# Mutating a minibinder against a LytR/CpsA/Psr domain protein

The target is a LytR/CpsA/Psr regulator C-terminal domain-containing protein from Micrococcus.

Target sequence: MRGTHVTVYNATRSQGLAASYAQRLTSAGYTSVDAKNWSGYGIQSSTVLYNGSANKAAAEAVGKELGFPVMQTPNLQVNGVAVVVTG

Starting binder: NNMENFSEEDKKIIEELKKLIDKAQAEGKSDALTIYMAYLLYLFENGMIPGMTAKKLKEKFEELIKKEQ

Co-folded model of the target and the binder:
Amino acid sequence: MRGTHVTVYNATRSQGLAASYAQRLTSAGYTSVDAKNWSGYGIQSSTVLYNGSANKAAAEAVGKELGFPVMQTPNLQVNGVAVVVTG
Amino acid sequence: NNMENFSEEDKKIIEELKKLIDKAQAEGKSDALTIYMAYLLYLFENGMIPGMTAKKLKEKFEELIKKEQ
């Protein structure tokens, strides 16, 4: 579960927000976490996204850890679980 | 809301939306674009975008793909 890769995307103009969430996940035992900037598309609120049954348990655990809703998003092809943070 | 609440015409367009996400990924479009498209489809399928129709969302997807190199 916590070996699943998680990428945190910063959808704000606040520098370091995704890195701070990534550090929180690392402190919670996630061993493969990356932080990236979001390329300007408007997201309404912080969200965990995944596709595929293999990623469901990890996505739900991440959502519980961070307090974000979890969305099974059709046709999404990312490595593991994606988190988009808006604040 | 889920696919059971859509007309047959809308269900067909929703399948086309899924194919557009696949197309964007196959064309090497950015992760942010393909994640955003998938996010919008999820919101639409669950009635979370007021005033959006399947046809309008398809037009938006096509514009988003066209604007990225």

All structures and outcomes here come from computation, not measurement.

## 1. Binder positions 31 and 32

With valine in place of Asp31 and glycine in place of Ala32, the variant ranks far below the starting design, which remains the template. Asp31 only grazes target Tyr9 and Lys36, while Ala32 rests against target Trp38 and Tyr41. The variant cannot be reliably placed on the target, perhaps because glycine removes a packing methyl group and loosens the binder's second helix.

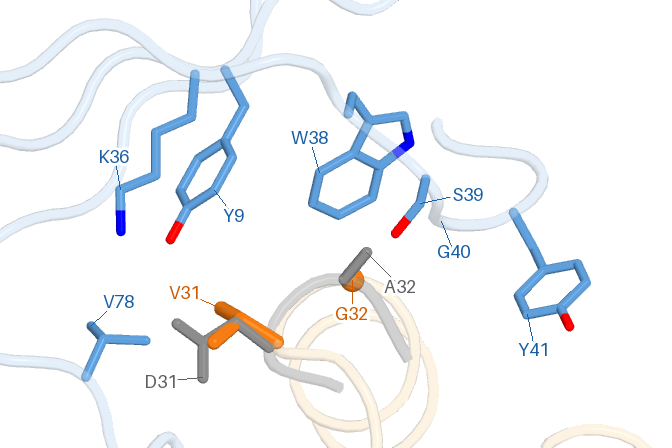
Glycine in place of Ala32 and valine in place of Asp31, with old side chains gray, new ones orange, and target residues, including Tyr9, Lys36 and Trp38, blue. Here and below, any dashes link polar atoms that lie close in one sampled model; a bond that most other predictions lack is treated as absent in the text.

## 2. Binder positions 25, 32 and 35

Tyrosine in place of Gln25, arginine in place of Ala32 and valine in place of Ile35 leave the ranking essentially unchanged, so the template stays. Tyr25 still meets target Gln77, and Arg32 keeps target Trp38 but loses Tyr41. Ile35 reaches target Tyr9, Trp38, Leu49, Leu76 and Val78, whereas the shorter valine retains only Tyr9 and Leu76. New contacts elsewhere, including binder Tyr42 against target Thr73, may offset the losses.

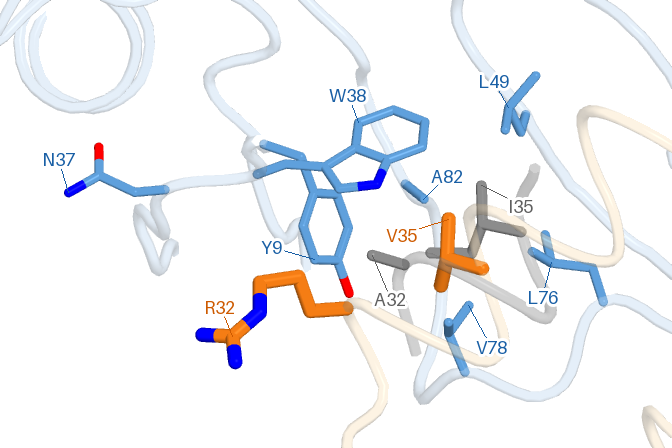
Valine in place of Ile35 and arginine in place of Ala32, with target Tyr9, Trp38 and Leu76.

## 3. Binder positions 21, 32 and 39

A variant with leucine in place of Ile21, phenylalanine in place of Ala32 and alanine in place of Tyr39 is expected to be a much weaker binder. Its binding geometry is uncertain. In the template, Tyr39 lies against target Ile43 and Met71, a hydrophobic surface that alanine probably cannot cover, although the other mutations may also contribute.

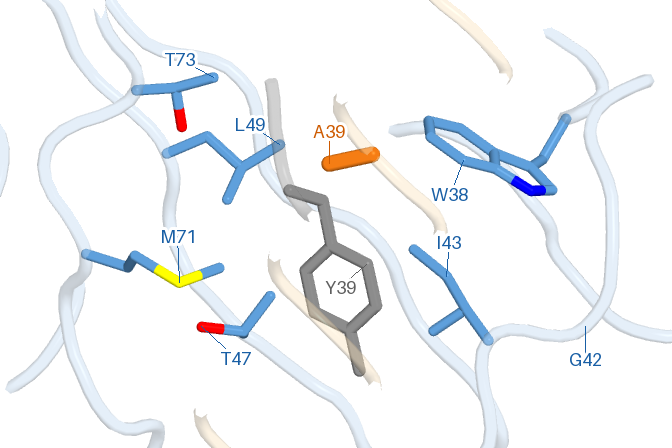
Alanine in place of Tyr39, with target Ile43, Leu49 and Met71.

## 4. Binder positions 21, 35 and 43

The calculation strongly disfavors glutamine in place of Ile21 combined with tyrosines in place of Ile35 and Leu43. No dependable complex emerges. Ile35 sits among aromatic and aliphatic target side chains, where a tyrosine ring may be too bulky. Glutamine could also disturb the packing that Ile21 provides against target Asn75.

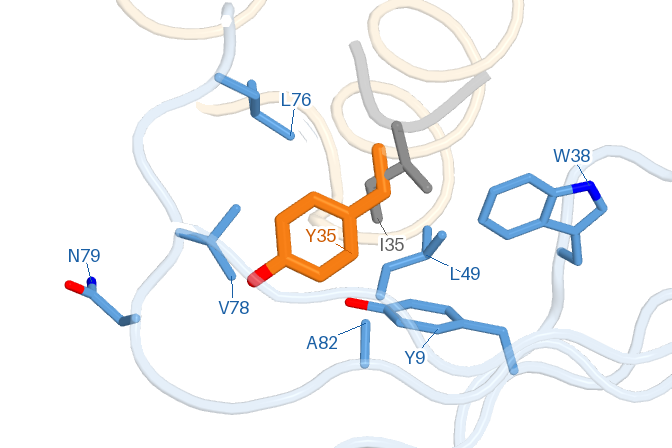
Tyrosine in place of Ile35, with target Tyr9, Trp38, Leu76 and Val78.

## 5. Binder positions 39 and 45

Lysine in place of Tyr39 and arginine in place of Glu45 are predicted to destabilize the complex greatly, leaving its arrangement unresolved. Glu45 hardly reaches target Pro74, so the likelier cause is at position 39, where a charged chain replaces a ring beside the target's nonpolar Ile43 and Met71.

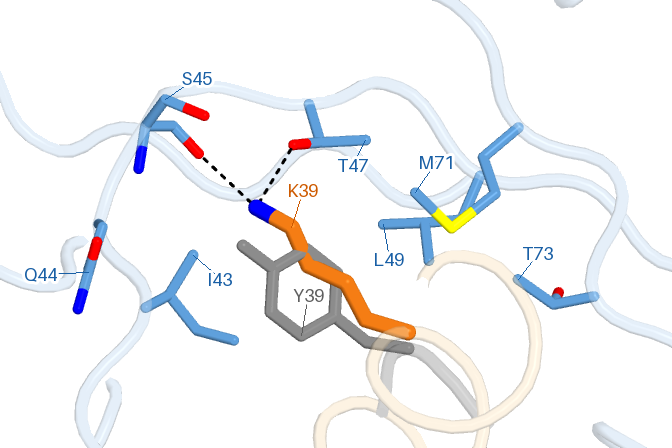
Lysine in place of Tyr39, with target Ile43, Gln44 and Met71.

## 6. Binder positions 35, 36 and 39

With leucine in place of Ile35, methionine in place of Tyr36 and arginine in place of Tyr39, the design ranks far lower. Its contacts cannot be assigned reliably. The mutations reshape a central hydrophobic side chain and remove the rings facing target Tyr41, Ile43 and Met71, and any of them could spoil the fit.

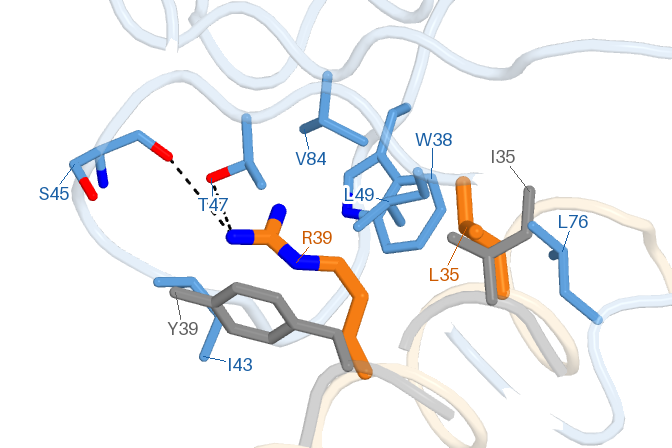
Leucine in place of Ile35 and arginine in place of Tyr39, with target Trp38, Ile43 and Leu76.

## 7. Binder positions 25 and 32

A variant with histidine in place of Gln25 and aspartate in place of Ala32 is expected to be a much stronger binder, and becomes the template. His25 preserves the contact with target Gln77. Asp32 keeps alanine's packing against target Trp38 and Tyr41 while adding hydrogen bonds to the backbone and side chain of target Ser39.

A short carboxylate suits such exposed hydrogen-bond donors and plausibly anchors this loop, though its effect is not separated from that of His25. Elsewhere, binder Lys18 gains a backbone hydrogen bond with target Asn75, and binder Thr34 and Tyr42 now meet target Gln77 and Thr73, respectively.

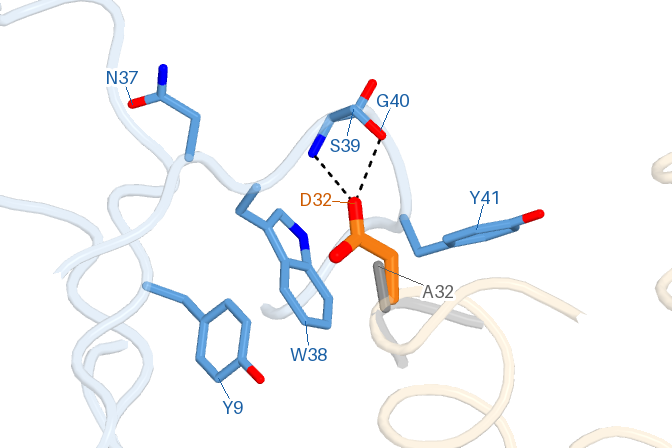
Aspartate in place of Ala32, with target Trp38, Ser39 and Tyr41.

## 8. Binder positions 33, 64 and 68

Together, lysine in place of Leu33, glutamate in place of Leu64 and aspartate in place of Glu68 are heavily disfavored by the calculation. No clear binding mode remains. All three original residues engage target Tyr41, the leucines by packing and Glu68 by a hydrogen bond. Charged groups probably make poor cover for that ring, and aspartate may fall short of its hydroxyl.

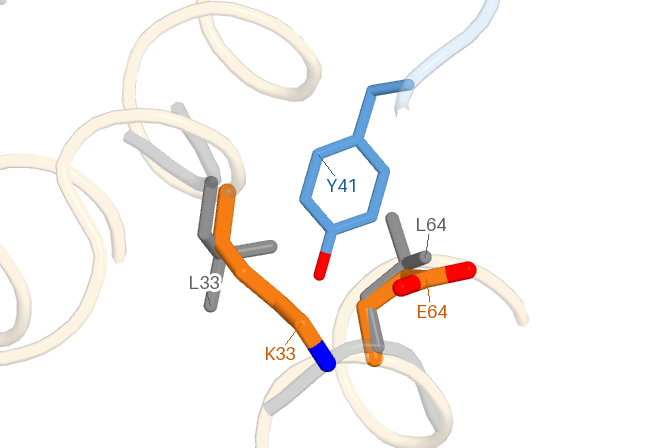
Glutamate in place of Leu64 and lysine in place of Leu33, overlaid on the template's pose, with target Tyr41.

## 9. Binder positions 22 and 36

Proline in place of Asp22 and phenylalanine in place of Tyr36 give a variant that ranks lower. Asp22 hydrogen-bonds to target Asn75 and Gln77, which proline merely brushes. Phe36 keeps target Tyr41 and adds Ile43, so the lost hydrogen bonds, or proline's strain on the first helix, seem the likelier explanation.

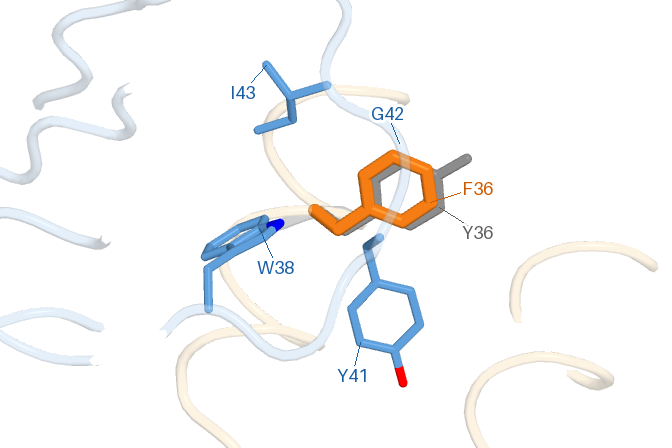
Phenylalanine in place of Tyr36, with target Tyr41 and Ile43.

## 10. Binder positions 25 and 42

Introducing methionine in place of His25 and asparagine in place of Tyr42 is predicted to destabilize the complex severely. The binder's placement becomes uncertain. Tyr42 spans target Met71, Gln72 and Thr73, a stretch that a small amide is unlikely to cover. Replacing His25 beside target Gln77 may add to the cost.

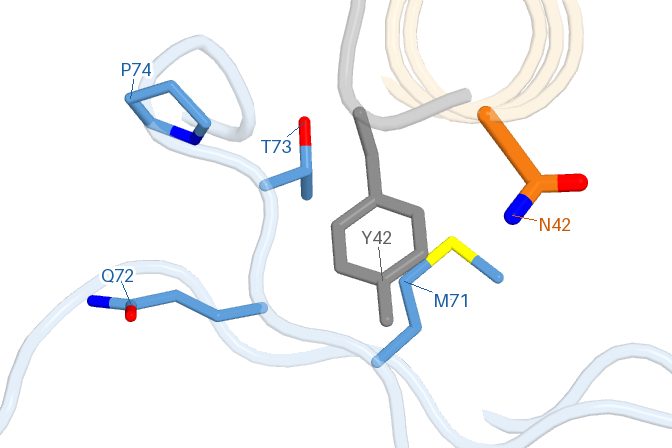
Asparagine in place of Tyr42, with target Met71, Gln72 and Thr73.

## 11. Binder positions 31 and 43

Glutamate in place of Asp31 and methionine in place of Leu43 are favored by the calculation, and both enter the template. By this stage Asp31 forms a hydrogen bond with target Tyr9 and a salt bridge with target Lys36. Glutamate keeps both and, being a methylene longer, also reaches target Val78. Binder Tyr36 gains contact with target Gly42. Met43, like leucine, only skims target Met71, which suggests that Glu31 matters more.

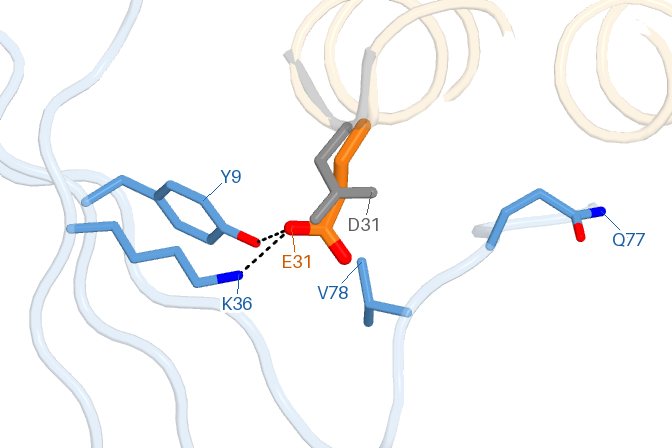
Glutamate in place of Asp31, with target Tyr9, Lys36 and Val78.

## 12. Binder positions 38, 45 and 68

With histidine in place of Ala38, glutamine in place of Glu45 and tyrosine in place of Glu68, a far weaker binder is expected. The model offers no trustworthy interface. Ala38 sits against target Leu76, where a ring may not fit, and replacing Glu68 puts its hydrogen bond to target Tyr41 at risk.

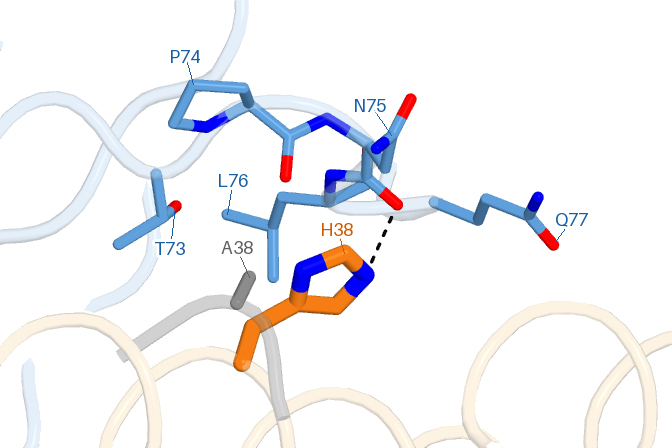
Histidine in place of Ala38, with target Thr73, Pro74 and Leu76.

## 13. Binder positions 26 and 38

The variant carrying lysine in place of Ala26 and serine in place of Ala38 ranks much lower. Neither residue at position 26 makes lasting contact with the target, and serine, like alanine, rests on target Leu76. Binder Tyr39 loses target Leu49, and binder Leu41 loses target Pro74, but these modest changes do not readily explain so large a drop.

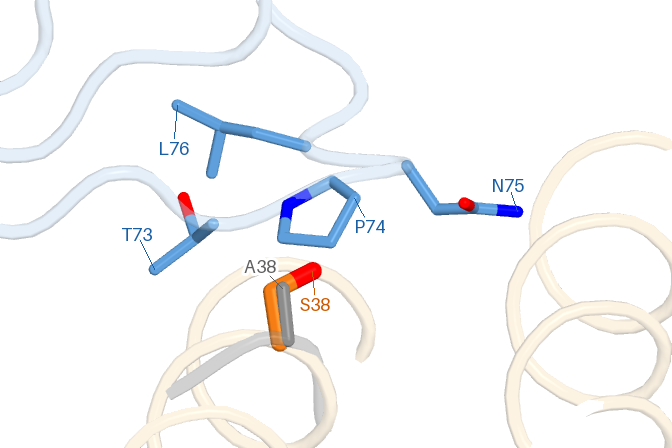
Serine in place of Ala38, with target Pro74 and Leu76.

## 14. Binder positions 21, 39 and 42

Leucine in place of Ile21, glutamine in place of Tyr39 and aspartate in place of Tyr42 are strongly disfavored as a set. No convincing bound structure results. The template's two tyrosines cover target Ile43, Leu49 and Met71 through Thr73, and smaller polar residues probably leave much of this surface bare.

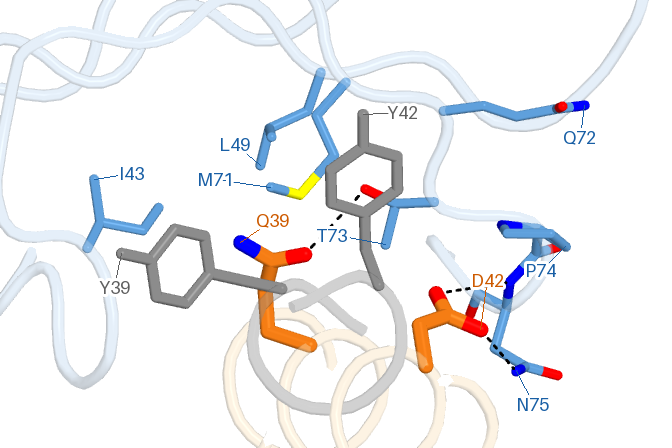
Aspartate in place of Tyr42 and glutamine in place of Tyr39, with target Ile43, Met71 and Thr73.

## 15. Binder positions 38 and 39

Proline in place of Ala38 and methionine in place of Tyr39 are predicted to destabilize the complex sharply. The binder has no well-defined position on the target. Proline may distort the second helix beside target Leu76, while flexible methionine may not reproduce the ring's fit against target Ile43, Leu49 and Met71.

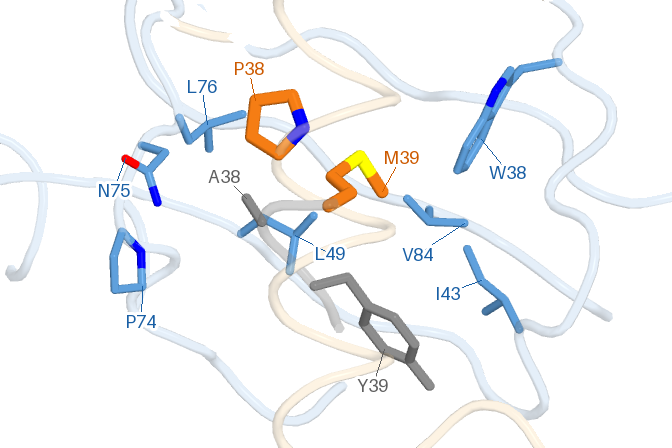
Methionine in place of Tyr39 and proline in place of Ala38, with target Ile43, Leu49 and Leu76.

## 16. Binder positions 38, 41 and 49

Serine in place of Ala38, isoleucine in place of Leu41 and leucine in place of Ile49 are predicted to stabilize the complex, and all are kept. Ser38 retains target Leu76, adds Thr73, and hydrogen-bonds to the backbone of target Pro74 and Leu76. Ile41 maintains the contact with target Pro74, while the binder's Leu49, in a loop, just grazes target Gln44. Binder Tyr39 and Tyr42 lose target Leu49 and Gln72, respectively.

The same serine lacks these hydrogen bonds in variant 13, which ranks much lower. Its value may therefore depend on how the accompanying mutations position the helix, or Lys26 may carry a penalty of its own.

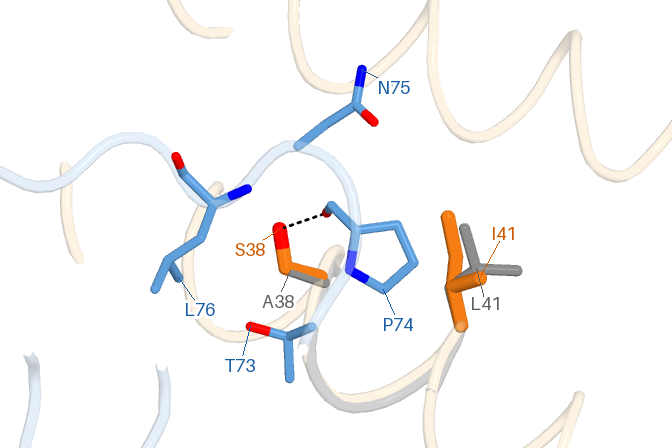
Serine in place of Ala38 and isoleucine in place of Leu41, with target Thr73, Pro74 and Leu76.

## What the target wants from a binder

Variant 16 is the best design overall, ranking far above the start with a confidently predicted interface. It carries His25 and Asp32 from variant 7, Glu31 and Met43 from variant 11, and its own Ser38, Ile41 and Leu49.

Final binder: NNMENFSEEDKKIIEELKKLIDKAHAEGKSEDLTIYMSYLIYMFENGMLPGMTAKKLKEKFEELIKKEQ

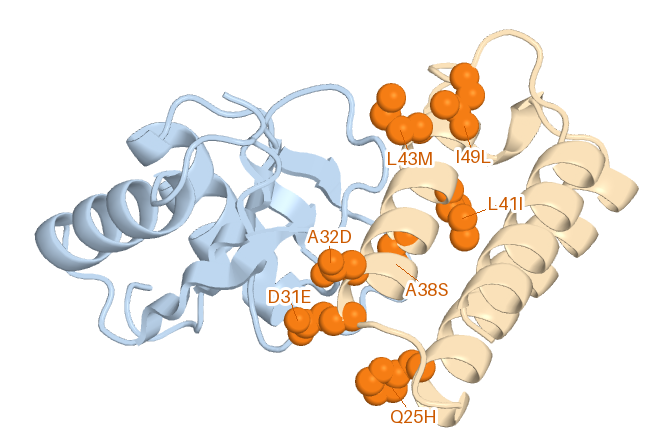
The final complex, with the target pale blue, the binder pale orange and side chains that differ from the start as orange spheres.

The predictions favor an interface built on the binder's second helix, although mutations always come in groups, so individual preferences are inferred. At its center are a beta-branched aliphatic residue at 35, against target Tyr9 and Leu76, and tyrosines at 39 and 42, over target Ile43, Met71 and Thr73. Carboxylates are favored at 31, for target Tyr9 and Lys36, and at 32, for target Ser39. Position 38 suits a small residue, including serine when it can hydrogen-bond to the target backbone. At the edges, binder Asp22 holds target Asn75 and Gln77, while binder Leu33, Tyr36, Leu64 and Glu68 surround target Tyr41.

The predictions disfavor combinations that remove the rings at binder positions 39 or 42, add a ring at 35 or 38, put charges at 33 and 64, or introduce proline or glycine into the contacting helices.